# Editing a minibinder against a DUF1894 domain-containing protein

A loop tyrosine stood out at this site on the DUF1894 domain-containing protein from Methanomicrobiales, touched by both helices of a 69-residue minibinder. Every structure and outcome described here was computed, not measured.

Target sequence: MMQGGRDLSPERITVSEDVVSYVEGRDCDFRVCTSCGGPILLPIAVKSPKYTDVQVRAGRRTIYISMYQAPYLDTIGMEMVPSYYRE

Starting binder: SLDGMPEITKIGTEKELMDVVDRIVREAKKNPNVLFRIILKDGTVLAHRATKIQAKNAAFSYMEKLQDQ

Predicted complex (target, then binder):
């Protein structure tokens, strides 16, 4: 983990294989959003990207992340997918 | 704060956000069961009895809200 400063480098953030499969199966781009239970992964149709968002590759798709949250996010895992989408 | 619950009042700039997140991490290392209170100068409550994760996400959400204005 980077010390001290803001690190907005998208290559620092790991997208788990199950999330890559999930996002590609949904056939759209996604955004990591904030919630009271932690970060949550939603389609960009639900929560539009901002021009300042960090862009991370997930197979042929893109996951967008707030510039404020990205320095503090190391991995994008299935725990971020709402339970109603996983079932 | 006075009751042992850390109180966060300054969020609005990137530096303030960094300071807040750093403090949340430090307090949680000292006491893994710590809860946070985030209350702005105008009295707006962004978080009450919030865990480490809840407090960080409340701060991130507030920054995005300001960005949207």
């Amino acid at each position: 983990m980077m010390q001290g400063g803001r690190d907005l480098s998208p290559e620092r953030i790991t997208v788990s294989e199950d999330v890559v499969s999930y996002v590609e199966g949904r056939d759209c781009d996604f955004r990591v959003c904030t919630s009271c239970g932690g970060p949550i992964l939603l389609p960009i149709a639900v929560k539009s990207p901002k021009y300042t968002d960090v862009q991370v590759r997930a197979g042929r798709r893109t996951i967008y992340i707030s510039m404020y949250q990205a320095p503090y996010l190391d991995t994008i895992g299935m725990e971020m997918v709402p339970s109603y989408y996983r079932e | 704060s006075l009751d042992g619950m850390p109180e966060i009042t300054k969020i609005g700039t990137e530096k303030e956000l960094m300071d807040v997140v750093d403090r949340i991490v430090r307090e949680a290392k000292k006491n893994p069961n710590v809860l946070f209170r985030i209350i702005l100068k105008d009295g707006t409550v962004l978080a009450h009895r919030a865990t480490k994760i809840q407090a960080k996400n409340a701060a991130f959400s507030y920054m995005e809200k300001l960005q949207d204005q």

That tyrosine was the target's Tyr68, which shared the site with Tyr72 and the positively charged Arg6, Arg31 and Lys50. Each mutant was compared with its parent, the best design up to that point.

## D3S, K56M and S61N

With D3S, K56M and S61N, the mutant scored far above the starting design. On binder helix 2, Met56 rested against target Tyr72, where Lys56 had made no lasting contact, and Asn61 kept serine's hydrogen bond to target Thr34. Loop position 3 stayed off the interface. Methionine suits an aromatic neighbour, but no edit could be credited alone. All three were carried forward.

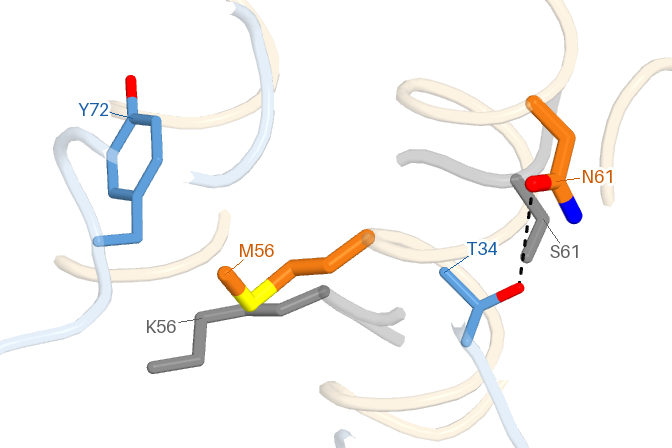
S61N and K56M beside target Thr34 and Tyr72, with old side chains gray, new ones orange and target residues blue. Each close-up shows one of several predicted models, with close polar atoms joined by dashes; the text follows the consensus of the predictions, so the two can differ.

## M18W, M56L, E64F and D68S

Combining M18W, M56L, E64F and D68S brought a large predicted loss, and the mutant could not be placed reliably. In the parent, Met18 on helix 1 lay against target Arg6, Tyr68 and Tyr72, while Glu64 and Asp68 formed salt bridges with target Arg31 and Lys50. Tryptophan's bulk or the missing charges may have been responsible.

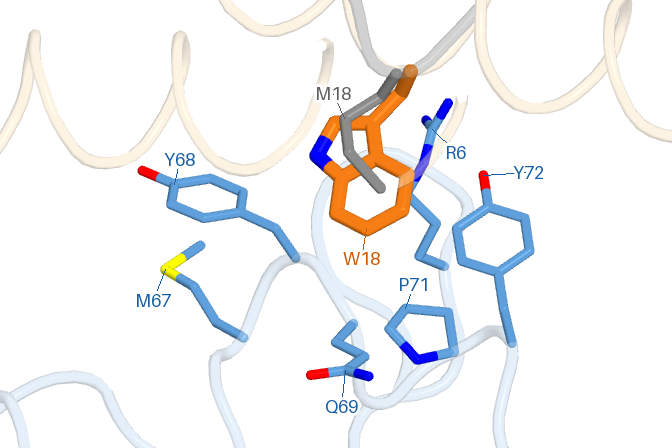
M18W laid onto the parent's pose, near target Arg6, Tyr68 and Tyr72.

## M18R

Alone, M18R scored far below the parent. Methionine's packing and backbone hydrogen bonds disappeared, leaving Arg18 near the like-charged target Arg6. The binder's Asp19 also lost its salt bridge to that residue, suggesting that helix 1 had been unsettled.

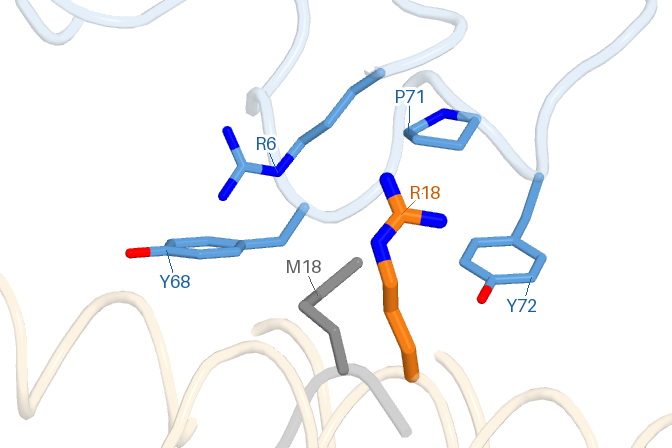
M18R among target Arg6, Tyr68, Pro71 and Tyr72.

## K15S

K15S was predicted to be advantageous. Lys15 on helix 1 had held a positive charge close to target Arg6, whereas serine made no persistent contact. The gain probably came from relieving repulsion, and this mutant became the parent.

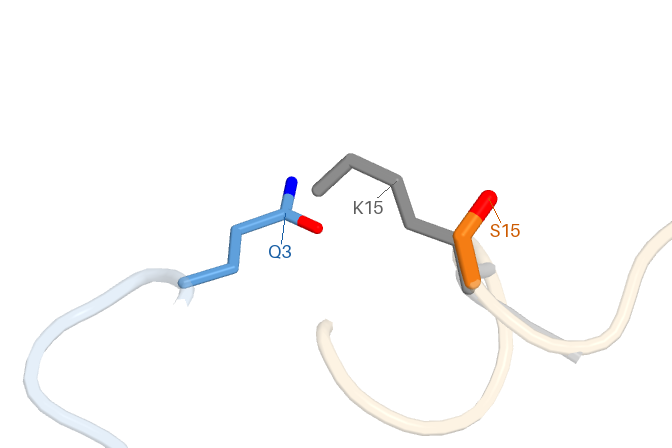
K15S with target Gln3.

## E14K, M18R, I38V and N61E

The mutant bearing E14K, M18R, I38V and N61E greatly underperformed in silico. The parent's Glu14 had hydrogen-bonded to target Tyr68, and its Asn61 to target Thr34, while Ile38 on strand 2 lay outside the interface. Without a dependable model of the complex, the effects of the altered charges could not be traced.

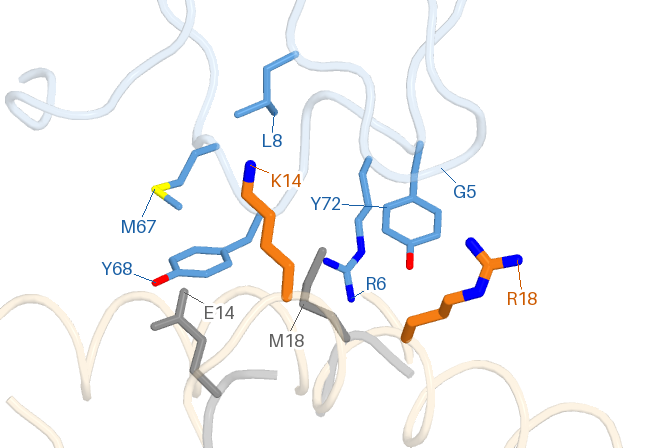
M18R and E14K near target Arg6, Met67, Tyr68 and Tyr72.

## E14K, M18R, K41S and N61E

Together, E14K, M18R, K41S and N61E were expected to hurt badly. Binder position 14 exchanged its hold on target Tyr68 for packing against target Met67, and Arg18 only grazed target Arg6 and Tyr72. Glu61 still bonded to target Thr34 and loop position 41 remained uninvolved, so the trouble appeared to lie in helix 1.

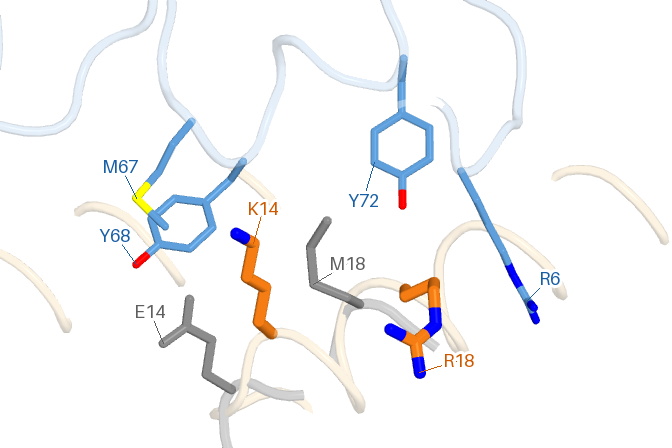
M18R and E14K with target Arg6, Met67, Tyr68 and Tyr72.

## M5L, M18R and A59G

A predicted loss followed M5L, M18R and A59G. Methionine's packing at position 18 gave way to glancing contacts with target Gln3, Pro71 and Tyr72. Binder positions 5 and 59 engaged the target neither before nor after, although a flexible glycine could have weakened helix 2.

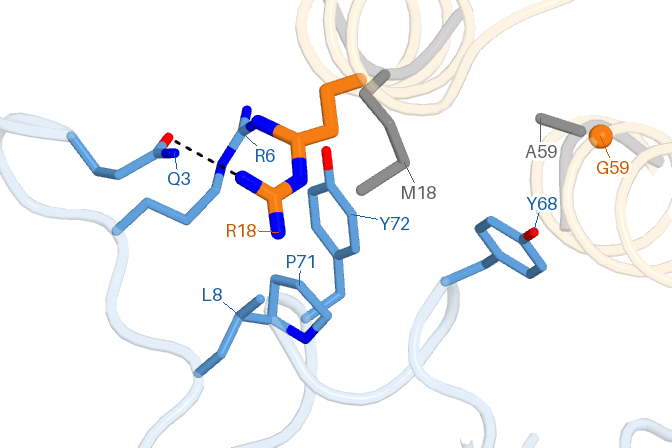
M18R and A59G, with target residues including Gln3, Arg6, Pro71 and Tyr72.

## D19S, N57T and D68L

D19S, N57T and D68L were predicted to be severely damaging as a set, and no trustworthy pose emerged. The edits removed the acids paired with target Arg6 and Lys50, along with the asparagine that reached the backbone of target Ser35. Neutral serine and leucine cannot form salt bridges, which plausibly contributed.

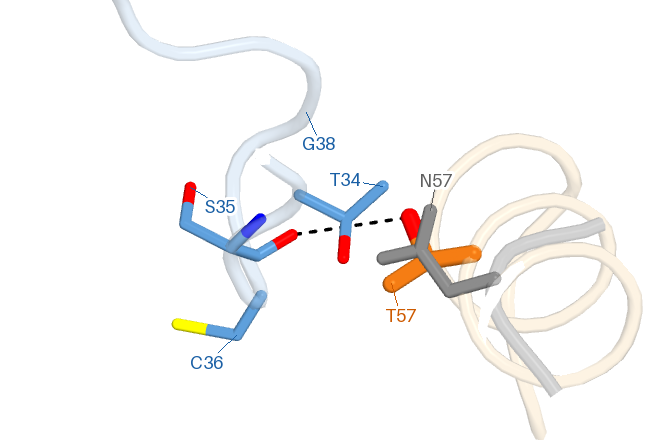
N57T beside target Thr34, Ser35, Cys36 and Gly38.

## D22L, F60H and N61Q

With D22L, F60H and N61Q, the design scored far below the parent and its placement was uncertain. Binder Asp22 had paired with target Arg6 and hydrogen-bonded to target Tyr72, neither of which leucine can do. Phe60 on helix 2 had nestled against target Tyr68, Gln69 and Tyr72, a surface that the smaller, more polar histidine may have covered poorly.

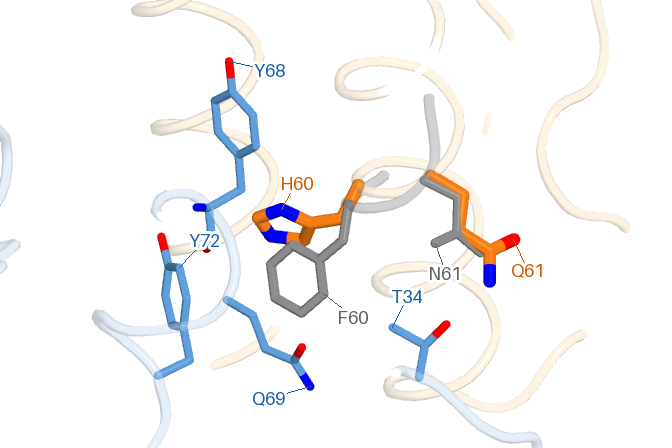
F60H and N61Q laid onto the parent's pose, with target Thr34, Tyr68, Gln69 and Tyr72.

## M18R, K41S, I53T and Q67E

The edits M18R, K41S, I53T and Q67E produced a steep predicted loss. Arg18 pressed against target Arg6, bringing like charges together without the former backbone hydrogen bond. On helix 2, Thr53 merely brushed target Gly38, where isoleucine had packed, while Glu67 preserved the bond to target Thr52. The edits at 18 and 53 seemed the likelier causes.

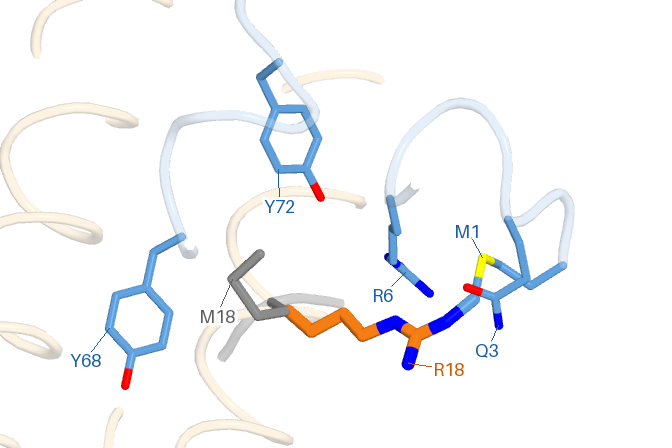
M18R near target Gln3, Arg6, Tyr68 and Tyr72.

## V21F, M56F, F60Q and M63N

In silico, the mutant with V21F, M56F, F60Q and M63N underperformed by a wide margin, giving no reliable complex. All four original side chains had lain against target Tyr68, Tyr72 or both. Enlarging two and making the others polar probably spoiled the nonpolar fit around those rings.

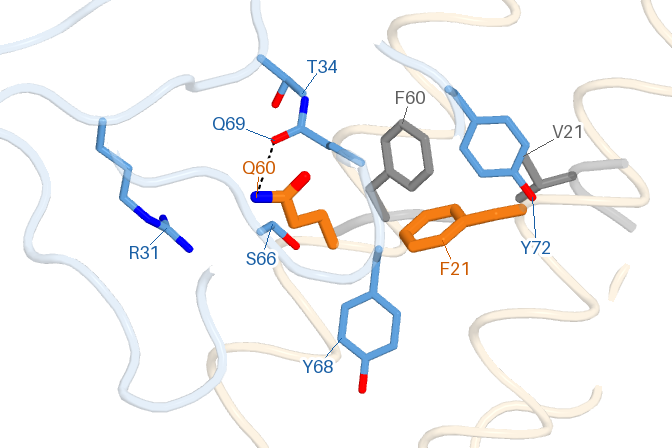
F60Q and V21F, with target residues including Tyr68, Gln69 and Tyr72.

## N57S, F60T and Q67R

N57S, F60T and Q67R were together expected to hurt greatly, and the binding arrangement was unresolved. Serine might have fallen short of the target Ser35 backbone, and threonine offered the target tyrosines much less surface than phenylalanine. Arginine also replaced the glutamine that had bonded to target Thr52.

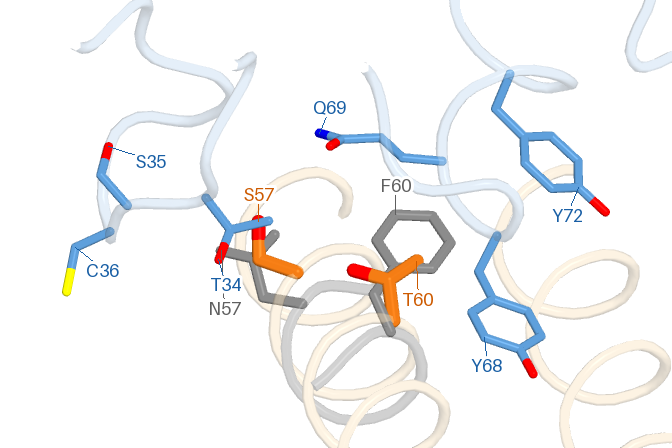
F60T and N57S near target Thr34, Ser35, Tyr68 and Tyr72.

## E14Q, D22T, F60K and M63E

A large predicted loss accompanied E14Q, D22T, F60K and M63E. No pose was secure enough to interpret, but charged residues had replaced the binder's Phe60 and Met63, both previously against target Tyr68. The cost of burying charge was one possible explanation, and losing Asp22's salt bridge to target Arg6 was another.

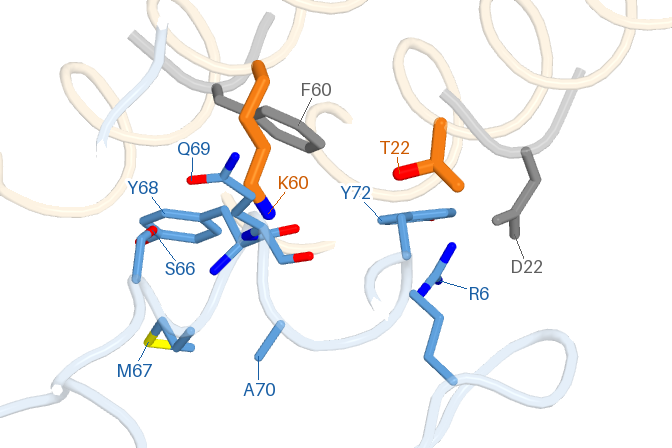
F60K and D22T laid onto the parent's pose, near target Arg6, Tyr68, Gln69 and Tyr72.

## V21Y, N57K, M63W and E64Y

The combination of V21Y, N57K, M63W and E64Y scored far below the parent, with no convincing placement. Larger rings may have crowded the target tyrosines where Val21 and Met63 had fitted. The binder also gave up Glu64, which had paired with target Arg31 and hydrogen-bonded to target Ser66.

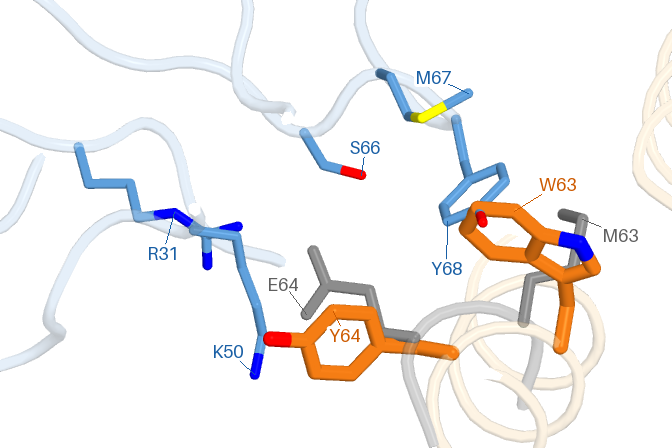
E64Y and M63W laid onto the parent's pose, near target Arg31, Lys50, Ser66 and Tyr68.

## M18R in the Ser15 parent

M18R, made alone in the parent carrying Ser15, was predicted to be highly damaging. Arg18 only skimmed target Tyr72, and the binder's Asp19 and Asp22 both lost their salt bridges to target Arg6. Removing the nearby Lys15 had apparently not been enough to accommodate arginine.

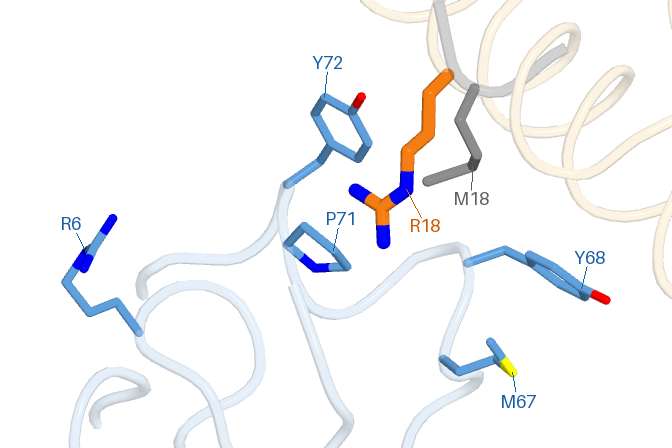
M18R among target Arg6, Met67, Tyr68, Pro71 and Tyr72.

## I39V

I39V was predicted to be tolerated, scoring about level with the parent. Neither side chain at this strand 2 position made lasting contact with the target. The edit was not carried forward.

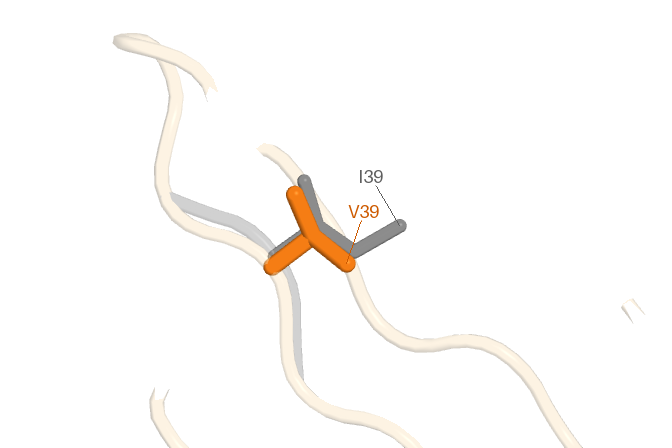
I39V, with no target residue close enough to be drawn.

## G4N, K10I, M18R and N61E

The mutant with G4N, K10I, M18R and N61E outperformed the parent in silico, and all four edits were kept. Here Arg18 retained methionine's backbone hydrogen bond to target Arg6 and its packing against target Arg6 and Tyr68, perhaps using arginine's long hydrocarbon stem. Glu61 maintained the bond to target Thr34, although binder Glu14 let go of target Tyr68.

Asn4 in a loop and Ile10 on strand 1 had no steady partner on the target. They may have helped seat helix 1 indirectly, but the contacts did not explain the gain.

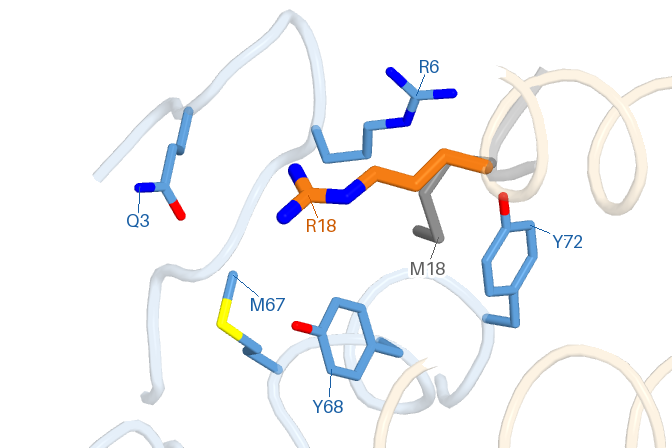
M18R with target Gln3, Arg6, Met67, Tyr68 and Tyr72.

## D19E

D19E scored below the parent and was not kept. Asp19 on helix 1 had formed a salt bridge with target Arg6, but Glu19 found no stable partner. The binder's Asp22 lost its bridge too, and Arg18 left target Arg6 for target Asp7 and Tyr72. One extra methylene seemed enough to rearrange this network, even with the charge unchanged.

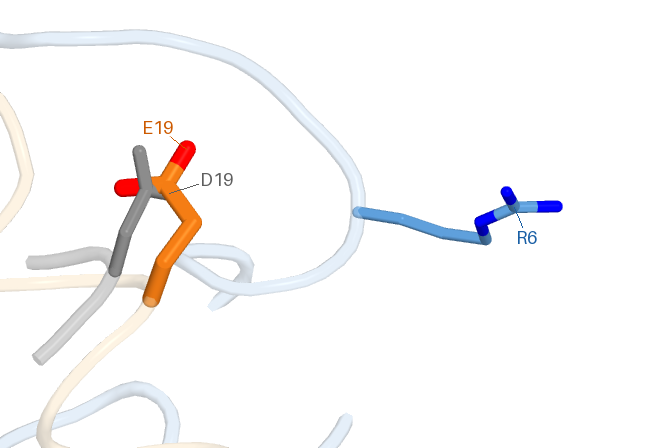
D19E beside target Arg6.

## The resulting design

The best design came from the G4N, K10I, M18R and N61E mutant and scored far above the start. Relative to the starting sequence, it carried D3S, G4N, K10I, K15S, M18R, K56M and S61E, and its interface was predicted with confidence.

Final binder: SLSNMPEITIIGTESELRDVVDRIVREAKKNPNVLFRIILKDGTVLAHRATKIQAMNAAFEYMEKLQDQ

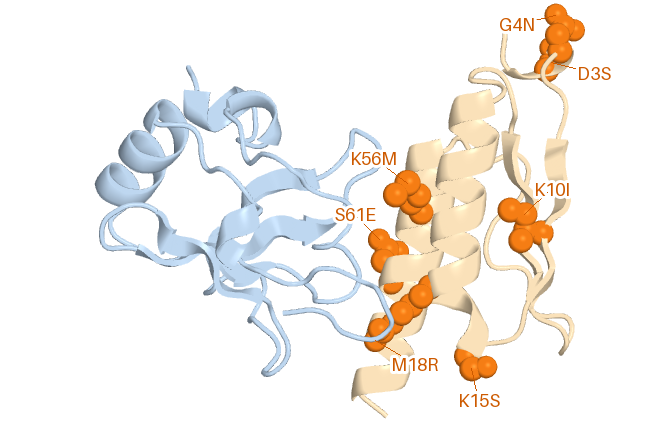
The whole final complex, with the target pale blue, the binder pale orange and side chains that differ from the start as orange spheres.

## What this target wanted from a binder

The predictions favored nonpolar cover for target Tyr68 and Tyr72, supplied by the binder's Val21, Val25, Met56, Phe60 and Met63. Mutants that put polar, charged or bulkier residues into this patch all scored far lower, though each carried several edits.

Around the patch, the favored design matched the target's positive charges with acids: binder Asp19 and Asp22 for Arg6, Glu64 for Arg31, and Asp68 for Lys50. The binder's Asn57 and Gln67 hydrogen-bonded to target Ser35 and Thr52, while serine, asparagine and glutamate at position 61 all reached target Thr34.

Near target Arg6, the predictions preferred serine to lysine at binder position 15 and aspartate to glutamate at 19. Position 18 called for a long side chain able to lie against target Arg6 and Tyr68. Methionine did so across several parents, whereas arginine was part of a gain only when that packing and the backbone hydrogen bond survived. Overall, the predictions favored keeping the tyrosines covered and avoiding edits that pulled the binder's acids away from target Arg6.